# Fitting a helical minibinder to a LytTR-type domain

A protein surface that mixes nonpolar side chains with charges and exposed backbone poses a chemical problem: a binder must cover the nonpolar parts while giving each polar group it buries a substitute for water. Here that surface is a set of strands and loops on an HTH LytTR-type domain-containing protein from Paucilactobacillus. The binder has 70 residues and forms two helices joined by a loop.

Target sequence: MKVNFHQDKSLLDNEMVVEVSANQLSQPVIDLIKTLSNDNYSSKVLPITIDDKTKMIQFKDIIAIEVLKTDLTIVTNSQIFEVKGQLKNMLSKLPIESFAQVSKSAIINLDHLQSIEAGFSGNMVAILSHQVKMGISRKYLSDLKLKLRM

Starting binder sequence: MKFEIELTEEEAEIFERAHNRYFTAFLAEIMERSGDGEGDEEDKRVTRAMNRMYLKIYFALQEFKKENAQ

A model of the two together, with the target as the first chain:
């Protein structure tokens, strides 16, 4: 692979253009283009507002998010945050490949999912880091299984 | 209103085991009786409280163990 730099003074100071040239649009080329386009994910944090201050929570530290009415609880590796909001708005701010809704009231981080266990009656419970537990409702179970290739 | 309690390490560890057994059974009961697995508003309040209680004790116990492992 050859990499060249050429200066283009018609671009803005923070602007760059990457051109990929190849014999054909192969899977390795597609993967490279996806990697280069992921600058949209430069923020790896979820911003929240607590007491008129903005706090940044790293996605990797989030275990689960619950809602009761408009009271969101964000469970992390080290502490619990409580904010006002709606679960669907929170879900839209999270990386879709790592997070899944498991009920009307809960989102889990799949990177923190340790097991899915059948309860006494065959119902499903997600076991997450630090023994955090969330019930998986039937409406969301099939989508979760598909996302986990189960 | 909040208050403080003191726990020995043994009390905290026994609580963690008892809590996990009860909470697993509680979630299973919600799934069985609710048809769709969502539970009612009271079930959601209890689930939130159970996770919060466990995590508070878990975080405190981990900090205690770090301070005493030296």
């Amino acid at each position: 692979m050859k990499v060249n730099f050429h200066q283009d003074k018609s671009l803005l100071d923070n602007e760059m253009v990457v051109e990929v040239s190849a014999n054909q649009l192969s899977q390795p080329v597609i993967d490279l283009i996806k990697t280069l386009s992921n600058d949209n994910y430069s923020s790896k944090v979820l911003p929240i507002t607590i007491d008129d201050k903005t706090k940044m929570i790293q996605f990797k530290d989030i275990i689960a998010i619950e809602v009761l009415k408009t009271d969101l609880t964000i469970v992390t590796n080290s502490q619990i945050f409580e904010v006002k909001g709606q679960l669907k708005n929170m879900l839209s701010k999270l990386p879709i490949e790592s997070f899944a809704q498991v009920s009307k009231s809960a989102i889990i981080n799949l990177d923190h999912l340790q097991s899915i266990e059948a309860g006494f009656s065959g119902n499903m419970v997600a076991i997450l880091s630090h023994q955090v537990k969330m019930g998986i409702s039937r409406k969301y179970l099939s989508d979760l299984k598909l996302k986990l290739r189960m | 209103m909040k208050f403080e309690i003191e726990l020995t390490e043994e009390e905290a560890e026994i609580f963690e085991r008892a809590h996990n057994r009860y909470f697993t059974a509680f979630l299973a009961e919600i799934m069985e009786r609710s048809g769709d697995g969502e539970g009612d508003e009271e079930d959601k309040r209890v689930t939130r409280a159970m996770n919060r209680m466990y995590l508070k004790i878990y975080f405190a116990l981990q900090e205690f163990k770090k301070e005493n492992a030296q």

Every structure here is computed, and every statement about binding is deduced from those models rather than measured. Each variant carries substitutions in the binder and is compared with the reference, the best design so far.

## E to V at position 38, R to Q at position 52

This variant is predicted to bind worse. In the reference, binder loop residue E38 lies against target S103, K104 and S137, hydrogen bonding to S137 and the K104 backbone. R52, in the second helix, touches target I80 and forms a salt bridge with E82. Both charges disappear, and the variant cannot be placed reliably, so their effects cannot be separated.

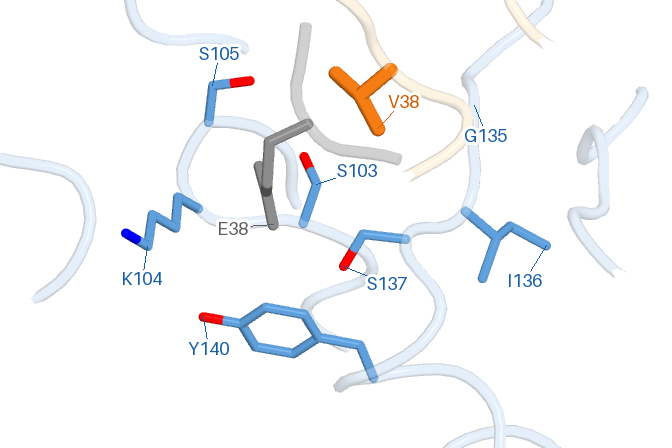
E to V at position 38 near target S103, K104 and S137, with the old side chain gray, the new one orange and target residues blue. Only one of the repeated predictions is pictured each time, with dashes for its possible hydrogen bonds; the text follows the consensus of the predictions, so the two can differ.

## E to N at position 38, Y to L at position 58

Predicted affinity decreases sharply, and no dependable complex emerges. Asparagine is shorter than glutamate and may not reach the same partners. In the second helix, leucine lacks the hydroxyl with which binder Y58 can hydrogen bond to target H130. Either loss could matter.

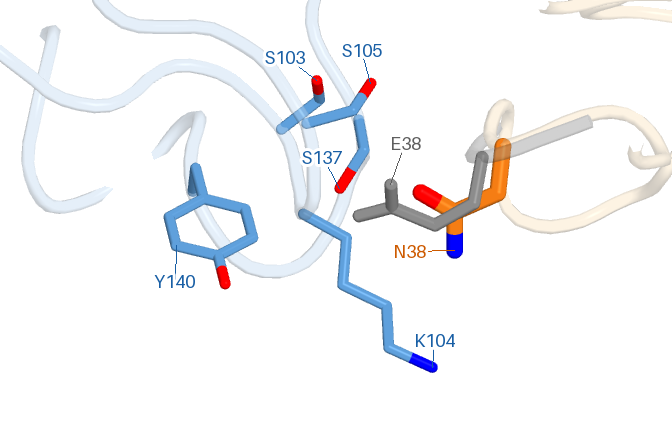
E to N at position 38, with target S103, K104 and S137.

## R to K at position 52, K to R at position 56

These second-helix substitutions are predicted to stabilize the complex. Binder K52 keeps the salt bridge to target E82 and rests on T73 instead of I80. Position 56, previously without a steady contact, now offers E82 an arginine. The added charge pairing may outweigh a hydrogen bond lost between binder N51 and the target K133 backbone. This variant becomes the reference.

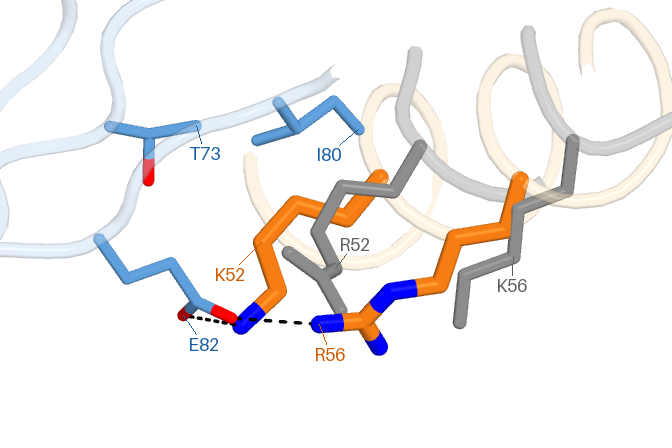
R to K at position 52 and K to R at position 56, with target T73, I80 and E82.

## V to I at position 46

Predicted affinity is essentially unchanged. Neither side chain at this second-helix position makes steady contact with the target, so the extra carbon has little to offer. The reference stands.

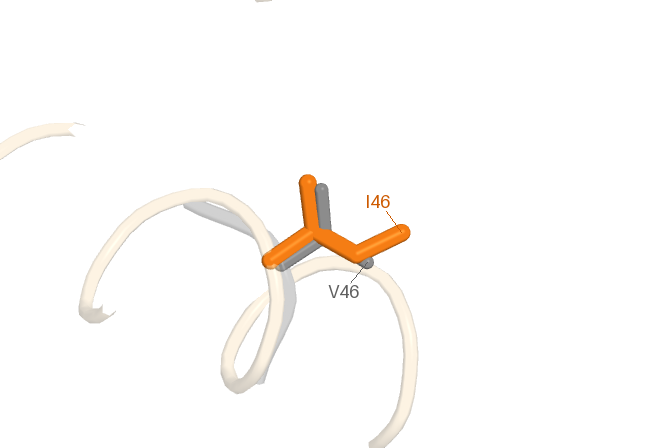
V to I at position 46, with no target residue close enough to draw.

## E to V at position 38, L to R at position 55

The variant is expected to be a much weaker binder, and its placement is uncertain. Binder L55, in the second helix, normally nestles against target V75, I80 and V132. Arginine would bring a charge into that nonpolar patch, while valine again removes the loop's side-chain hydrogen bonds.

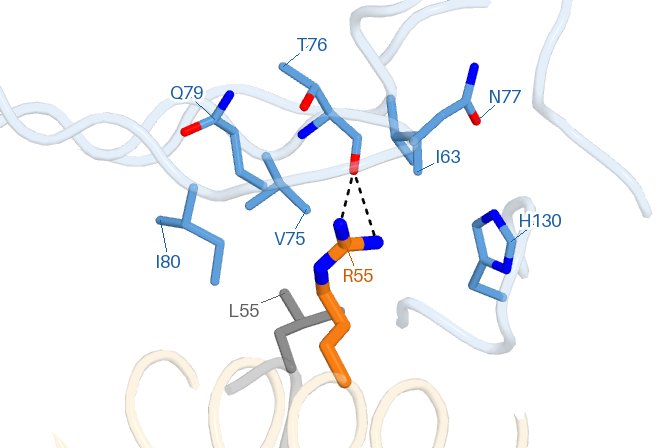
L to R at position 55, with target V75, I80 and H130.

## N to R at position 20, Y to L at position 58

Here predicted binding stays about the same, and the reference is kept. In the first helix, R20 preserves asparagine's contact with target Q131 and its backbone hydrogen bond to K133. Binder L58 still touches target H130, without a hydrogen bond. That tolerance suggests position 38 was the greater problem when L58 appeared earlier.

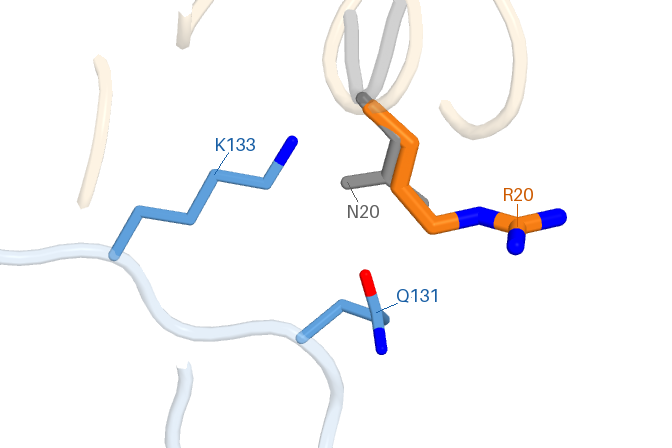
N to R at position 20, with target Q131 and K133.

## N to Y at position 20, D to R at position 36

Together these substitutions are predicted to destabilize the complex severely, leaving no trustworthy pose. Binder D36 normally pairs its loop backbone with that of target R138. Arginine here could repel R138 or reshape the loop, although a rigid ring at position 20 might also fit poorly.

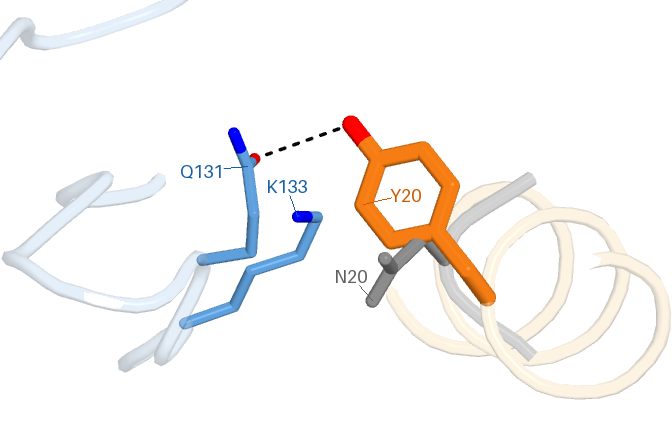
N to Y at position 20, with target Q131 and K133.

## E to T at position 38, R to E at position 48

This pair is expected to reduce affinity. Binder T38 only grazes target S103 and S137, and the backbone pairing of D36 with target R138 is lost. In the second helix, E48 keeps a hydrogen bond to target T73 but gives up arginine's salt bridge with E82 and sits near the like-charged E66. A loosened loop and repulsion may both contribute.

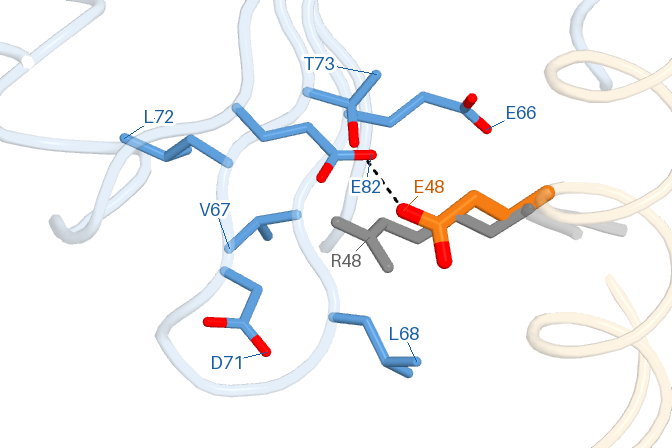
R to E at position 48, with target E66, T73 and E82.

## K to R at position 44, L to K at position 55

The variant is predicted to bind far worse and settles into no convincing arrangement. Binder K44, in the second helix, only brushes target L68, and arginine preserves its charge. The likelier cause is lysine at position 55, whose charge would be costly to bury among target V75, I80 and V132.

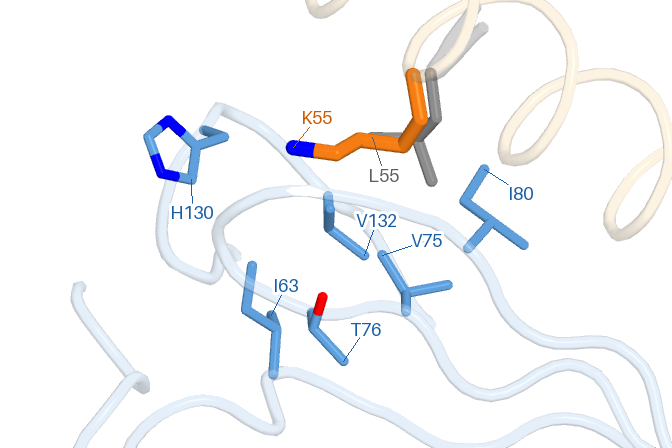
L to K at position 55, with target V75, I80 and V132.

## K to F at position 44, R to A at position 48

Predicted affinity holds roughly level, so neither substitution is retained. Binder F44 gains packing against target K104 and S105. A48 gives up arginine's bonds to target D71, T73 and E82 and merely skims E66. Either gains offset losses, or the arginine contributes less than its contacts suggest.

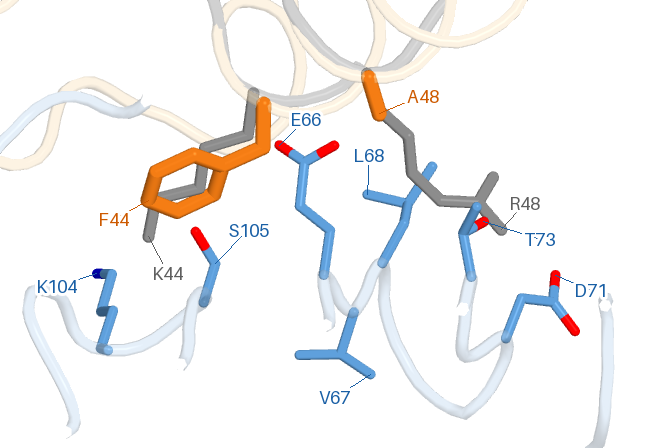
K to F at position 44 and R to A at position 48, with target E66, T73, K104 and S105.

## F to M at position 23

This first-helix substitution is expected to enhance affinity, and it joins the reference. Phenylalanine rests on target K133, whereas methionine hardly reaches it, so direct contact does not explain the gain. A slimmer side chain may let the helix settle differently: binder L27 now meets target G135, and M31 meets R138.

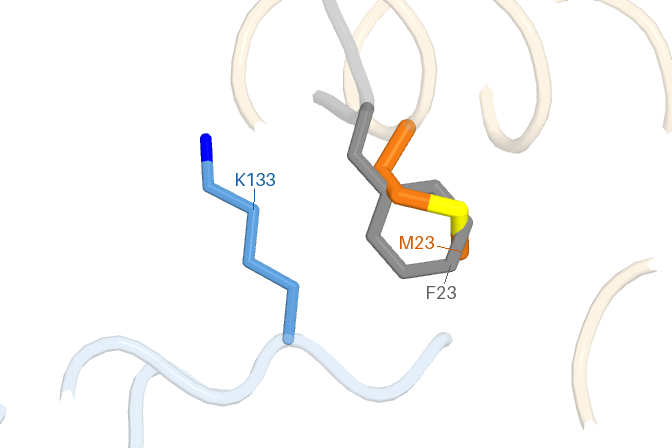
F to M at position 23, with target K133.

## L to F at position 27, F to W at position 59

Predicted affinity increases, and both substitutions are carried forward. In the first helix, F27 adds target K133 and M134 to leucine's partners, V125 and G135. In the second, W59 keeps target N77, S78 and Q79, reaches I80, and hydrogen bonds to the N77 backbone, which phenylalanine's ring cannot do. These gains apparently outweigh the loss of binder R56's salt bridge to target E82.

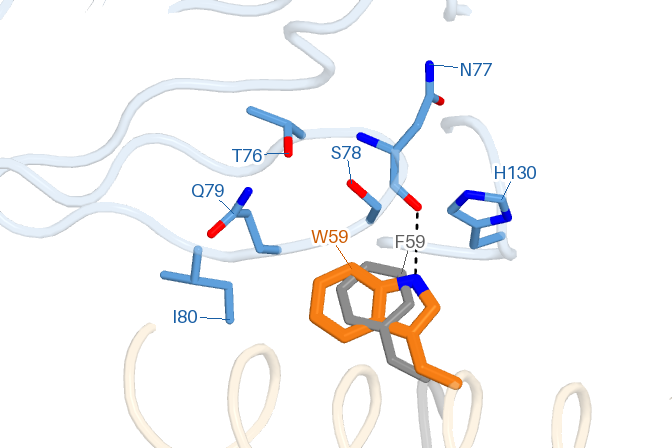
F to W at position 59, with target N77, S78, Q79 and I80.

## N to Q at position 20, R to S at position 48

The variant is expected to be a stronger binder and becomes the reference. Where asparagine simply touches target K133, the longer Q20 hydrogen bonds to the Q131 backbone and, through its own backbone, to K133. Binder T24 also bonds to K133. R48 has only glancing contacts by this stage, so serine probably sacrifices little near target E66 and T73.

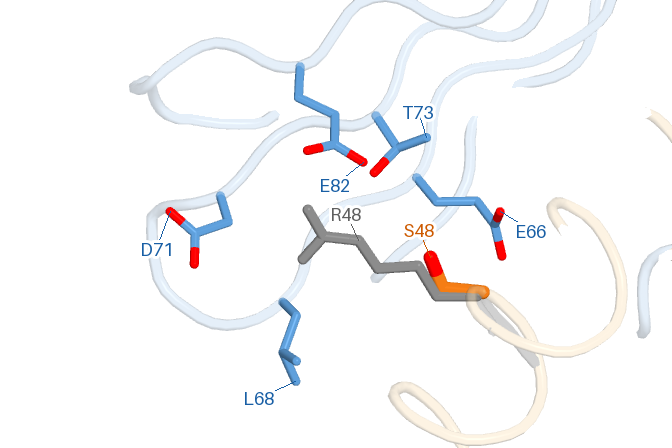
R to S at position 48, with target E66 and T73.

## M to Q at position 31, K to R at position 44

No appreciable change in affinity is predicted, and the reference remains. In the first helix, Q31 keeps methionine's contacts with target S121 and N123 but loses R138. Binder R44 lies on target S105 just as lysine does. Both positions seem to accept another flexible side chain.

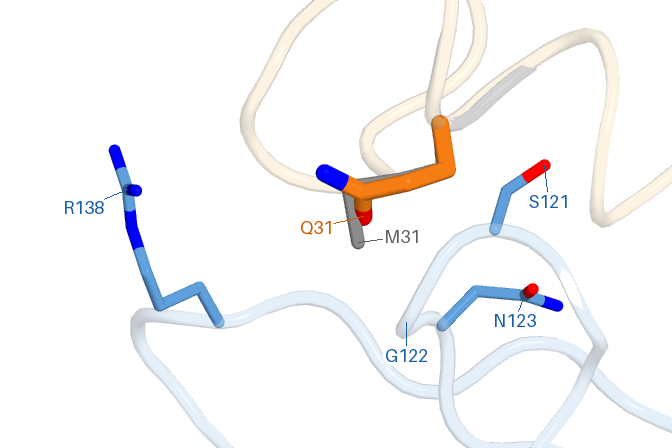
M to Q at position 31, with target S121, N123 and R138.

## M to G at position 1, F to L at position 27

This variant is predicted to bind about as well as the reference and is not adopted. The binder's first residue has no steady target contact in either form. L27 keeps target V125 and G135 while releasing K133 and M134. The small effect hints that W59 supplied more of the earlier gain than F27.

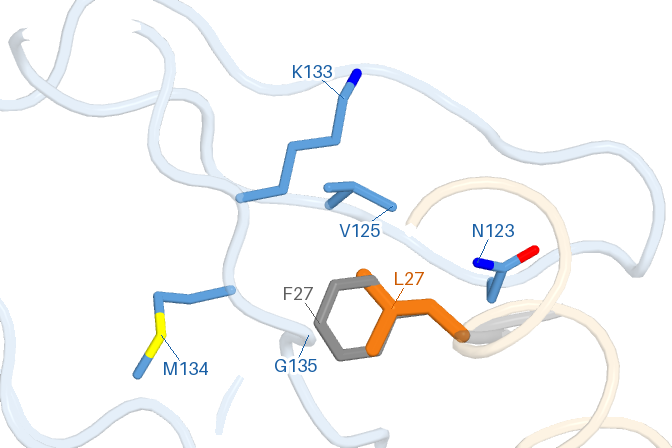
F to L at position 27, with target V125, K133, M134 and G135.

## A to F at position 28, M to Q at position 31

The combination is predicted to destabilize the complex. Binder A28, in the first helix, hydrogen bonds through its backbone to target S121. F28 instead lies on target G119, N123 and V125, and binder E32 loses its packing on S121. Q31 gains hydrogen bonds to target N123 and the I136 backbone. Since Q31 was tolerated before, the bulky ring is the likelier cause.

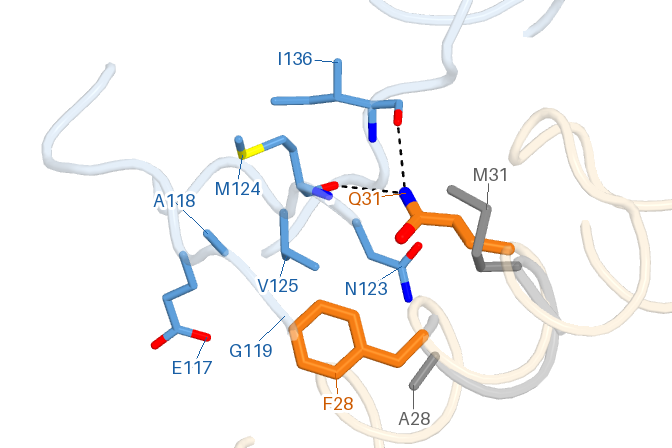
A to F at position 28 and M to Q at position 31, with target G119, N123, V125 and I136.

## F to L at position 27, A to F at position 28

Predicted affinity decreases. Binder L27 still covers target V125, K133 and M134, while F28 spreads over target E117, A118, G119 and V125. Binder M31 and E32 both lose their packing on target S121. With L27 previously tolerated, the ring probably displaces this part of the helix despite making new contacts.

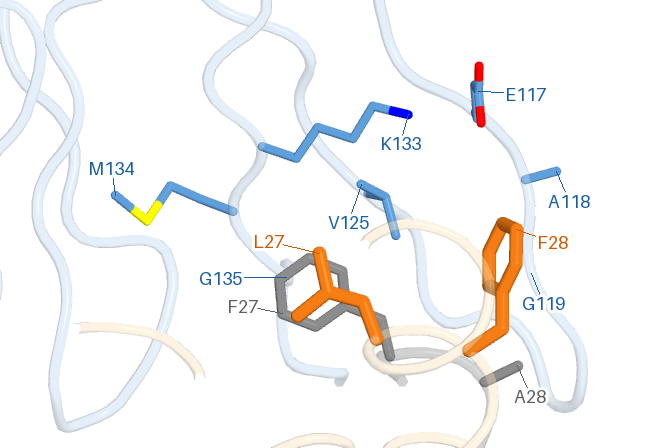
F to L at position 27 and A to F at position 28, with target E117, A118, G119 and V125.

## A to N at position 49

The substitution is predicted to be essentially neutral. Neither alanine nor asparagine engages the target steadily from this second-helix position, and the reference is unchanged.

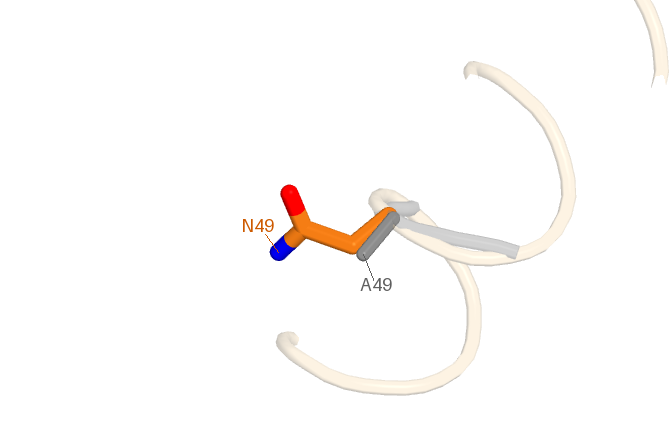
A to N at position 49, with no target residue close enough to draw.

## The resulting design

The best design is the reference established by N to Q at position 20 and R to S at position 48. It also carries M23, F27, K52, R56 and W59. It is predicted to bind far better than the starting design, with a confidently modelled interface.

Final binder sequence: MKFEIELTEEEAEIFERAHQRYMTAFFAEIMERSGDGEGDEEDKRVTSAMNKMYLRIYWALQEFKKENAQ

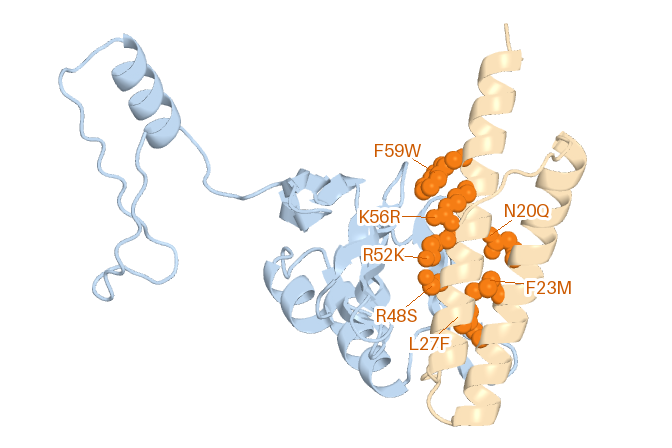
The whole final complex, with the target pale blue, the binder pale orange and side chains that differ from the start as orange spheres.

## What this target wants from a binder

The predictions favor a nonpolar anchor surrounded by well-placed polar contacts. On the binder's second helix, that means leucine at position 55 against target V75 and V132, a positive side chain at 52 facing target E82, and tryptophan at 59 to cover target N77 through I80 and bond to its backbone.

In the loop, the models favor keeping E38 against target K104 and S137, and D36 paired with the target R138 backbone. Every variant that changes either has lower predicted affinity, although each also carries another substitution.

On the first helix, they favor glutamine at position 20 beside target Q131 and K133, methionine at 23, phenylalanine or leucine at 27 over target V125, and a small residue at 28 near target S121. Positions 31, 44 and 58 allow some variation, and 48 can be small. The features to avoid appear to be a positive charge at 55, a bulky ring at 28 and, less certainly, an acid at 48 beside target E66.